Side-chain substitutions in a minibinder against nuclear transport factor 2

The target is nuclear transport factor 2 from Shewanella, or possibly one domain of it: MISEQFGLGVVSSYIEFLNTGNFEGIASLYSKNAIVEDPIGSDKIVGRTAIRDFYRQAVLGVHQVNQLGQVRVANNEIAFPFEVILANDPTLTISVIDTFKLNDEGEIDTMRAFWGPGNVTSL

The starting design is a minibinder of 89 residues: SREIAERLLRLVERDPGNALDIFVLANLFEIYGAEGTMDDEELISMIRRLVRVMRNIEENDKDIAPSIRERIRRRRERLERIVEELERR

Co-folded model of the target and the binder:
Amino acid sequence: MISEQFGLGVVSSYIEFLNTGNFEGIASLYSKNAIVEDPIGSDKIVGRTAIRDFYRQAVLGVHQVNQLGQVRVANNEIAFPFEVILANDPTLTISVIDTFKLNDEGEIDTMRAFWGPGNVTSL
Amino acid sequence: SREIAERLLRLVERDPGNALDIFVLANLFEIYGAEGTMDDEELISMIRRLVRVMRNIEENDKDIAPSIRERIRRRRERLERIVEELERR
């Protein structure tokens, strides 16, 4: 069973890596055969290599990521609210809830990002 | 809505190297097409602008990872099908 403190560390690293453009660090959080669905309903991204490539492009669009509330850790699963402020227009934000499902080694096996049109807002 | 989509579209037309903005727009347009919450002619026009950006990236961006090029291609094809469906209505 993954500890709460370990789960909090995963989220802290994920956010820090997004904020510093460290897509290799992000990829290292994932298991070899992990699956990303971002947003829910989109084509899945399968495997650490494809996930690395995805985040390599995604970090170019990030001005800043802010955690918006408490991280929830339960039964090797994590859910947390955050916002992405867009690099090319920092008055635009995407409000997201991510969920992670961790394997027994503490790597992310599944990531699902919850956001839709109502979560893309401007100041 | 429509205002935010137009702002994003202008951003990707000006600087198409940011795949995040492109994927955000593709997601918005797919939902608008399914829900019918935007004027069809306006949505068709916006989708065609995004498709033009996506085609240029697919054809000319030599630095993009093959997996991302393929993801852009799949999204573009889906958007083109949405335009076809809207034009039949």
């Amino acid at each position: 069973m993954i500890s709460e403190q370990f789960g909090l560390g995963v989220v802290s690293s994920y956010i820090e890596f997004l904020n510093t453009g460290n897509f290799e660090g992000i990829a290292s959080l994932y298991s070899k055969n992990a699956i990303v669905e971002d947003p829910i309903g989109s084509d899945k991204i399968v495997g650490r290599t494809a996930i690395r490539d995805f985040y390599r492009q995604a970090v170019l669009g990030v001005h800043q990521v802010n955690q918006l509330g408490q991280v929830r850790v339960a039964n090797n699963e994590i859910a947390f609210p955050f916002e992405v402020i867009l690099a090319n227009d920092p008055t635009l934000t995407i409000s997201v809830i991510d969920t992670f499902k961790l394997n027994d080694e503490g790597e992310i096996d599944t990531m699902r990002a919850f956001w839709g049109p109502g979560n893309v807002t401007s100041l | 809505s429509r205002e935010i989509a137009e702002r994003l579209l202008r951003l990707v037309e000006r600087d198409p190297g940011n795949a995040l903005d492109i994927f955000v727009l593709a997601n918005l347009f797919e939902i608008y097409g399914a829900e019918g919450t935007m004027d069809d002619e306006e949505l068709i026009s916006m989708i065609r602008r995004l498709v033009r950006v996506m085609r240029n990236i697919e054809e000319n961006d030599k630095d993009i990872a093959p997996s991302i090029r393929e993801r852009i291609r799949r999204r573009r094809e889906r958007l083109e099908r949405i335009v076809e469906e809207l034009e039949r209505r």

The site on the target runs from a helical stretch carrying Asp53, Phe54, Gln57, Ala58 and Gly61 across to strand residues that include Leu86, Leu92, Ile94 and Val120. Pro39, Trp115 and Pro117 add more nonpolar surface, while loops supply the polar Ser42, Asp43, Asn88 and Asp89. All the structures and binding outcomes described here come from computation, and none has been measured.

The binder meets this site with its first, second and fourth helices. The first lays Ile4 and Leu8 against the target's Leu92 and pairs Arg7 with the target's Asp89. The second, from Ala19 to Tyr32, reaches from the target's Gln57 past Trp115 to Pro117. The fourth is more polar, with Ser67 hydrogen bonded to the target's Asp53 and with Arg71, Arg74 and Arg78 gathered around the target's Asp43. Each variant is made from the best design so far, the incumbent, and compared with it.

The L20I variant is predicted to bind the target less tightly than the incumbent, which here is the starting design. The binder's Leu20, in the second helix, rests against the target's Gly61, where the absence of a side chain lets a neighbour come close to the backbone. Isoleucine gives up that contact and meets the target's Phe54 and Ala58 instead. The two side chains are the same size, but isoleucine branches next to the backbone, and that shape may sit less comfortably here. Leu20 stays.

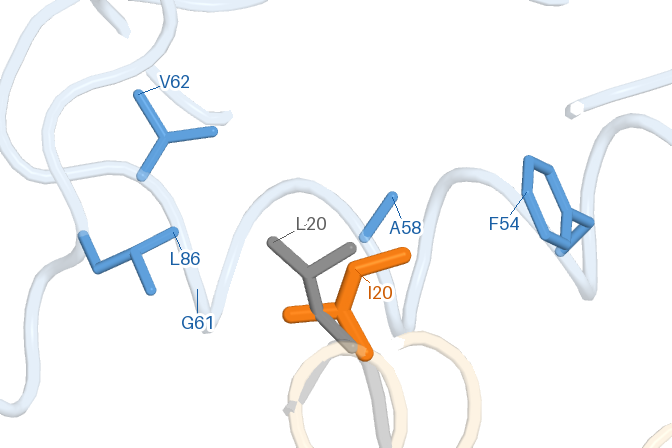
L20I, with the old side chain in gray, the new one in orange and target residues, including Phe54, Ala58 and Gly61, in blue. Only one of the repeated predictions is pictured each time, with dashes for its possible hydrogen bonds; the text goes by what most predictions agree on, which may be fewer bonds.

With N27H, the binder outperforms the incumbent in the prediction. Asn27, farther along the second helix, lies against the target's Pro39 and Trp115, and histidine keeps the same partners. The gain may therefore lie in the quality of the fit: a flat imidazole ring plausibly suits the rings of proline and tryptophan better than a small amide does. His27 is carried forward.

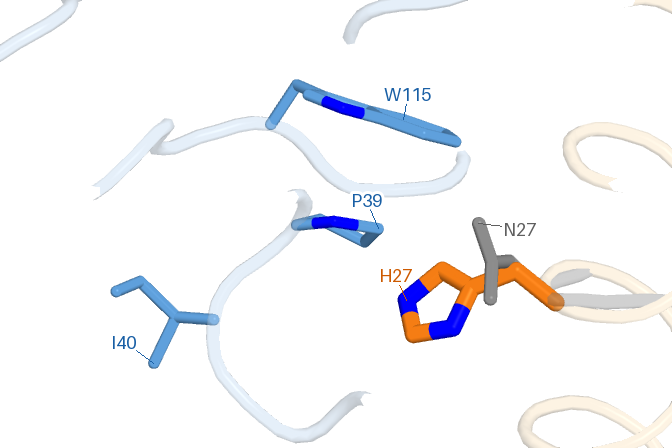
N27H beside the target's Pro39, Ile40 and Trp115.

For the S67K variant, predicted binding deteriorates sharply. The binder's Ser67, early in the fourth helix, forms a hydrogen bond to the target's Asp53. A lysine might seem a natural partner for that carboxylate, but in the model it makes no lasting contact with the target at all. The likely reading is that the short hydroxyl sits at just the right distance, while the long, flexible lysine carries its charge past the acid. Ser67 is kept.

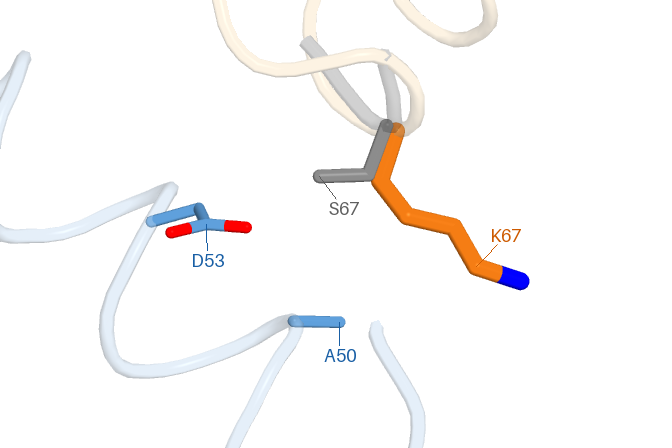
S67K near the target's Ala50 and Asp53.

The L8F variant is expected to bind about as tightly as the incumbent. Leu8, in the binder's first helix, touches the target's Leu92, and phenylalanine extends that contact to Leu86 and Val120. This nonpolar patch evidently has room for a ring, but covering more of it brings no clear benefit, and the contacts do not say why. Leu8 remains.

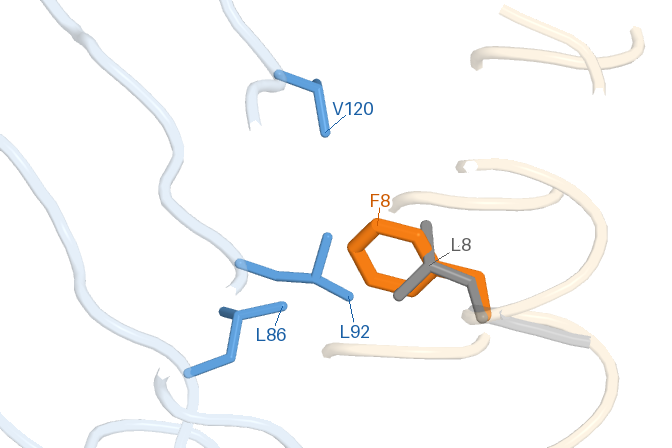
L8F with the target's Leu86, Leu92 and Val120.

L20F gives a binder that is computed to outperform the incumbent. Where Leu20 rests on the target's Gly61, phenylalanine keeps that contact and also reaches Ala58, Leu86 and Ile94, spanning the gap between the target's helix and its strands. Elsewhere, the backbone of the binder's Ala19 gains a hydrogen bond to the target's Gln57, and Arg71 gains one to Ser42, while Arg74 loses its salt bridge with Asp43. The ring may fill this hollow better than leucine or isoleucine does, but with the rest of the interface shifting too, the gain cannot be assigned to its own contacts alone. Phe20 joins His27 in the incumbent.

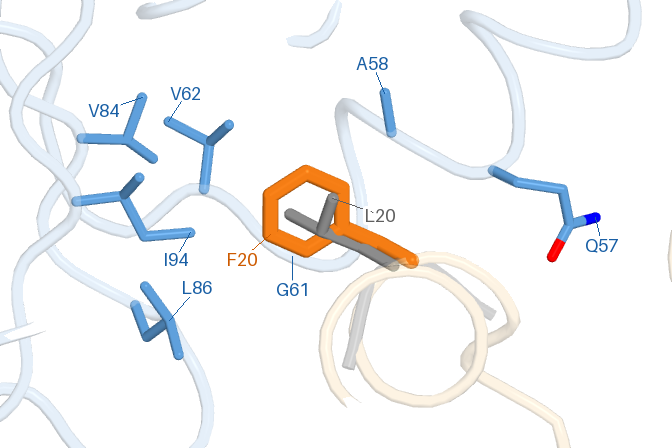
L20F among the target's Ala58, Gly61, Leu86, Ile94 and their neighbours.

For R75Y, binding to the target probably improves, according to the model. Position 75 of the binder is in the fourth helix, at the margin of the interface, and both arginine and tyrosine only graze the target's Ser42. The differences appear elsewhere: the binder's Arg74 settles against the target's Asp43 and recovers its salt bridge, Leu28 reaches the target's Val120, and Ile68 loses a contact with the target's Phe54. The effect may be indirect, perhaps a small adjustment in how the helices sit, since the tyrosine's own contacts do not explain it. Tyr75 is carried forward, making the incumbent N27H+L20F+R75Y.

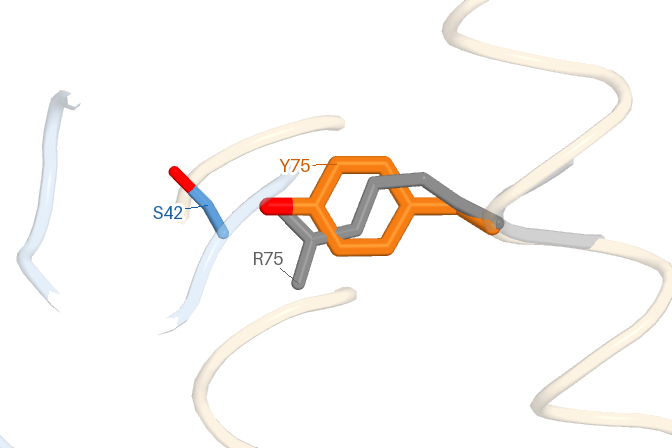
R75Y near the target's Ser42.

The L11M variant binds about as tightly as the incumbent in the prediction. Leu11, in the binder's first helix, lies against the loop bearing the target's Asn88 and Asp89, and methionine does the same. A polar loop probably offers little to distinguish two nonpolar side chains of similar bulk. The substitution is not adopted.

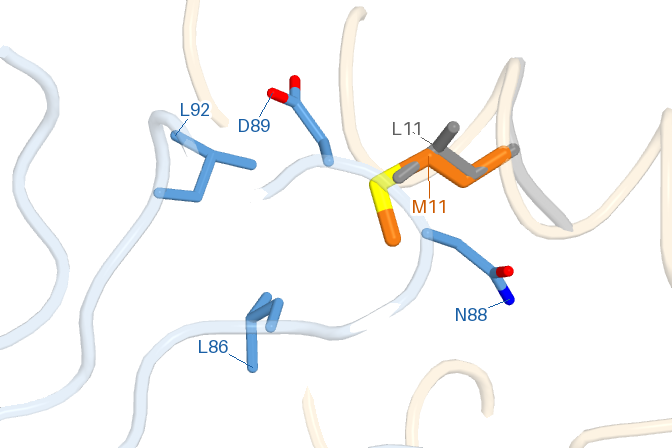
L11M with the target's Leu86, Asn88, Asp89 and Leu92.

With A65S, the modelled binder performs like the incumbent. Ala65, in the binder loop leading into the fourth helix, touches the target's Asp53. Serine preserves the contact and adds a hydrogen bond to that residue. Asp53 already has a partner in the binder's Ser67, and the new bond may do little more than replace one that each group would make with water. Ala65 stays.

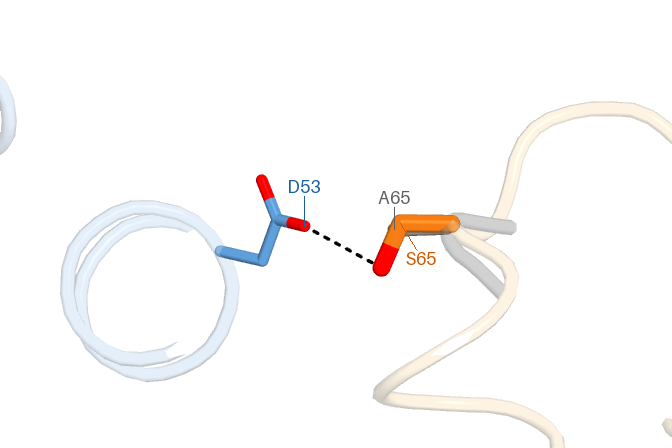
A65S next to the target's Asp53.

For the I82A variant, predicted binding is essentially unchanged. Ile82 lies far along the binder's fourth helix, and neither it nor alanine makes a persistent contact with the target. Trimming a side chain outside the interface would be expected to matter little, provided the fold holds. The incumbent retains Ile82.

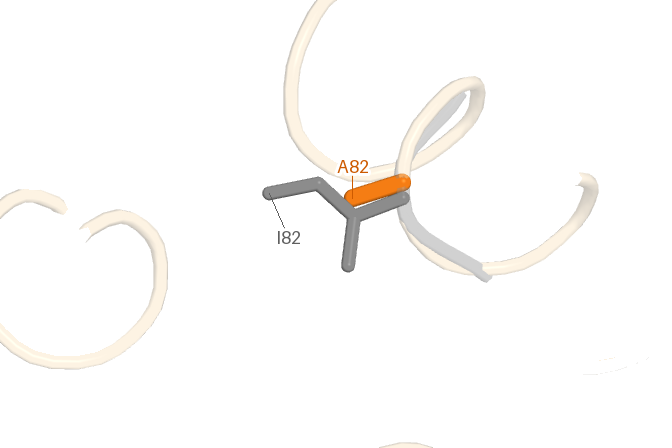
I82A, with no target residue near enough to be drawn.

The N18S variant is predicted to bind with much the same strength as the incumbent. Asn18, in the binder loop just before the second helix, leans on the target's Leu60, as does the smaller serine. Elsewhere the binder's Ile4 picks up a contact with the target's Ser122, and Phe20 loses its contact with the target's Ile94. These changes may offset each other or simply be minor, and the amide does not appear necessary. Asn18 is left in place.

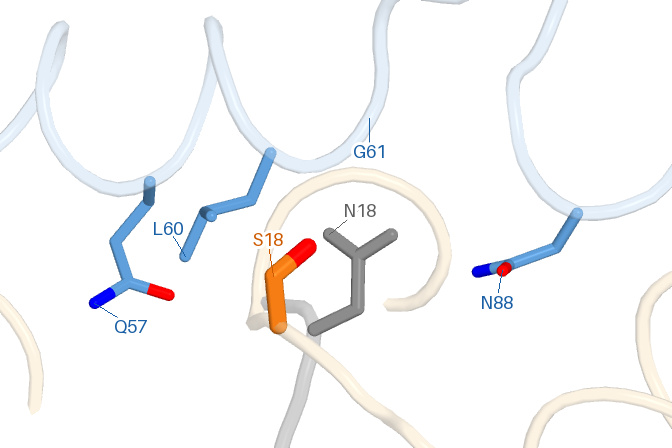
N18S with the target's Gln57, Leu60, Gly61 and Asn88.

I31T yields a binder whose computed performance matches the incumbent's. Ile31, late in the binder's second helix, sits against the target's Pro117. Threonine, similarly branched but smaller and more polar, holds that contact, although the binder's Leu28 slips away from the target's Val120. A modest side chain seems sufficient to meet the proline. Ile31 is kept.

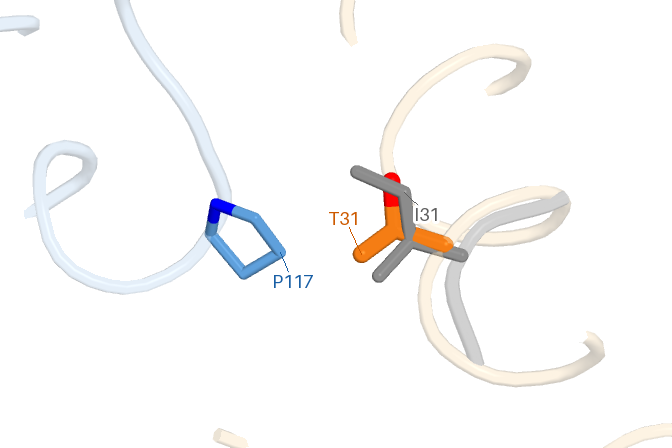
I31T against the target's Pro117.

For L11K, the model suggests that binding persists much as before. Like the binder's Leu11, lysine lies along the target's Asn88 and Asp89, and it adds a hydrogen bond to the backbone of Asn88, though no salt bridge to Asp89. The binder's Ile4 gains a contact with the target's Ser122, while Arg74 loses its salt bridge with Asp43. With leucine, methionine and lysine all faring alike, position 11 seems content with a fairly long side chain, charged or not. Leu11 remains.

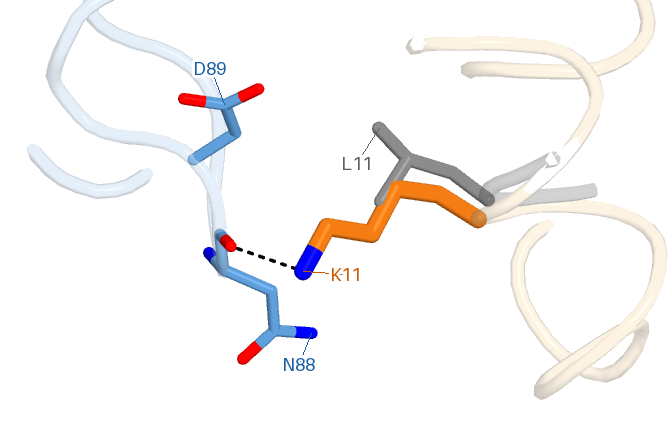
L11K beside the target's Asn88 and Asp89.

The R74L variant is expected to hold the target about as tightly as the incumbent does. Arg74, in the binder's fourth helix, both lies against the target's Asp43 and forms a salt bridge with it. Leucine keeps the contact but cannot pair with the charge. The bridge appears dispensable, possibly because the binder's Arg71 and Arg78 already attend to the same aspartate. The incumbent keeps Arg74.

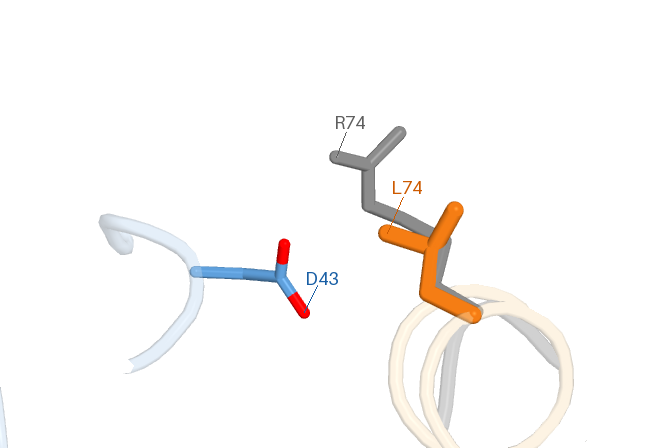
R74L next to the target's Asp43.

With A19M, the binder again performs like the incumbent in the prediction. Ala19, at the start of the binder's second helix, touches the target's Gln57 and hydrogen bonds to it through the backbone. Methionine still touches Gln57, but the hydrogen bond disappears, as does the contact between the binder's Asn18 and the target's Leu60. The longer side chain may make up for those losses, or they may have counted for little. Ala19 stays.

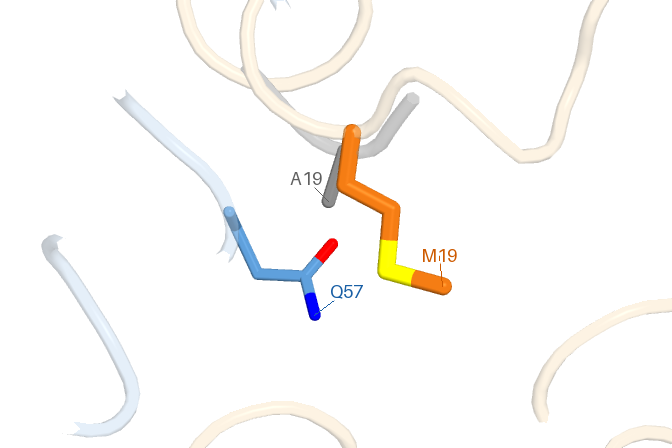
A19M with the target's Gln57.

For the L28T variant, modelled binding shows no clear change. Leu28, in the binder's second helix, bridges the target's Pro117 and Val120, whereas the shorter threonine reaches only the proline. As with I31T, the contact with Val120 goes at no evident cost, which suggests that it contributes little. Leu28 is retained.

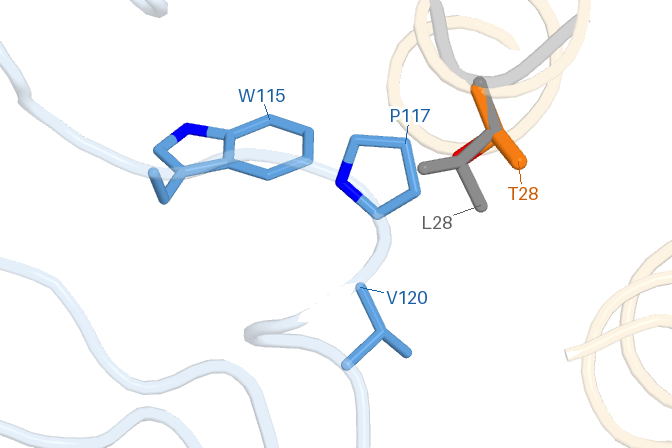
L28T near the target's Trp115, Pro117 and Val120.

The F20S variant is predicted to bind about as tightly as the incumbent. The binder's Phe20 fills the space between the target's Ala58, Gly61, Leu86 and Ile94, while serine merely brushes Gln57, Ala58 and Gly61. The contacts do not explain why so much packing can be removed with so little effect, given the earlier gain from L20F. The background now includes Tyr75, which might matter, but that is untested. Across the side chains tried at position 20, there is no simple rule that larger or more hydrophobic is better. Phe20 stays.

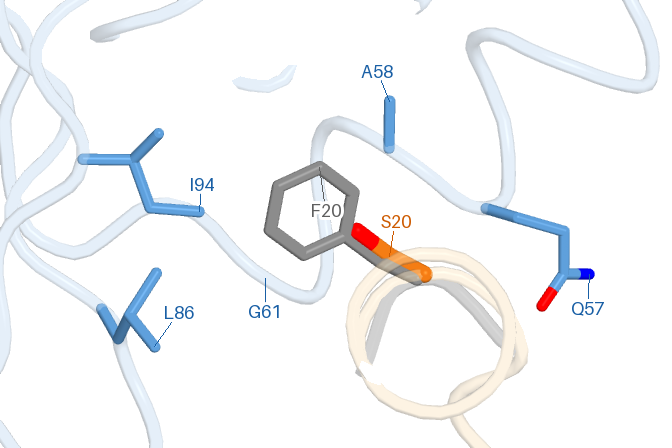
F20S among the target's Gln57, Ala58, Gly61, Leu86 and Ile94.

The best design overall is L20F+N27H+R75Y, which is predicted to bind far better than the starting design and has a confidently modelled interface.

Its sequence is: SREIAERLLRLVERDPGNAFDIFVLAHLFEIYGAEGTMDDEELISMIRRLVRVMRNIEENDKDIAPSIRERIRRYRERLERIVEELERR

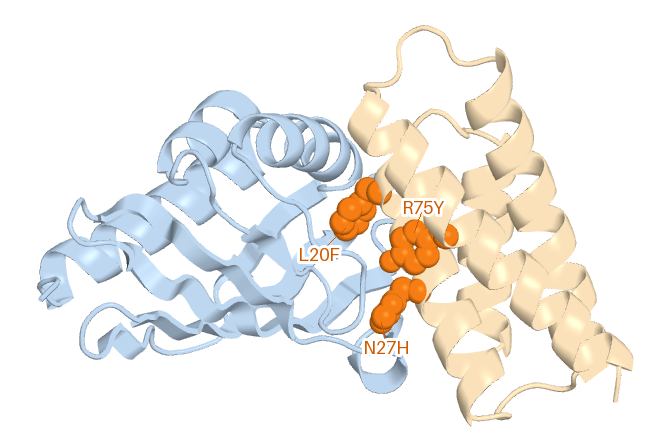
The final complex, with the target in pale blue, the binder in pale orange and the side chains that differ from the start as orange spheres.

For this target, the predictions favor a binder that lays a largely nonpolar helix across the middle of the site and places polar groups accurately at the edge. The clearest requirement is at binder position 67, where serine hydrogen bonds to the target's Asp53 and lysine is a poor replacement despite its complementary charge. At position 27, histidine is preferred to asparagine against the target's Pro39 and Trp115. At position 20, phenylalanine is preferred to leucine in the hollow by the target's Gly61, and isoleucine is best avoided, although the tolerance of serine shows that the ring is not indispensable. Tyrosine is favored over arginine at position 75, apparently for indirect reasons.

The remaining interface includes the binder's Ile4 on the target's Leu92 and Val120, Arg7 on Asp89, Asp21 on Asn88, Phe23 on Phe54, Val24 on Ile94 and Trp115, Tyr32 on Pro117, Ile68 on Asp53 and Gln57, and Arg71 and Arg78 around Asp43. None of these was varied, so their importance is inferred from the structure alone. Binder positions 8, 11, 18, 19, 28, 31, 65, 74 and 82 each accept the substitutions tried, one at a time, with little predicted change. An added hydrogen bond or a wider contact brings no clear gain at those positions, so the predictions favor preserving the fit at Ser67, His27 and Phe20 over accumulating contacts for their own sake.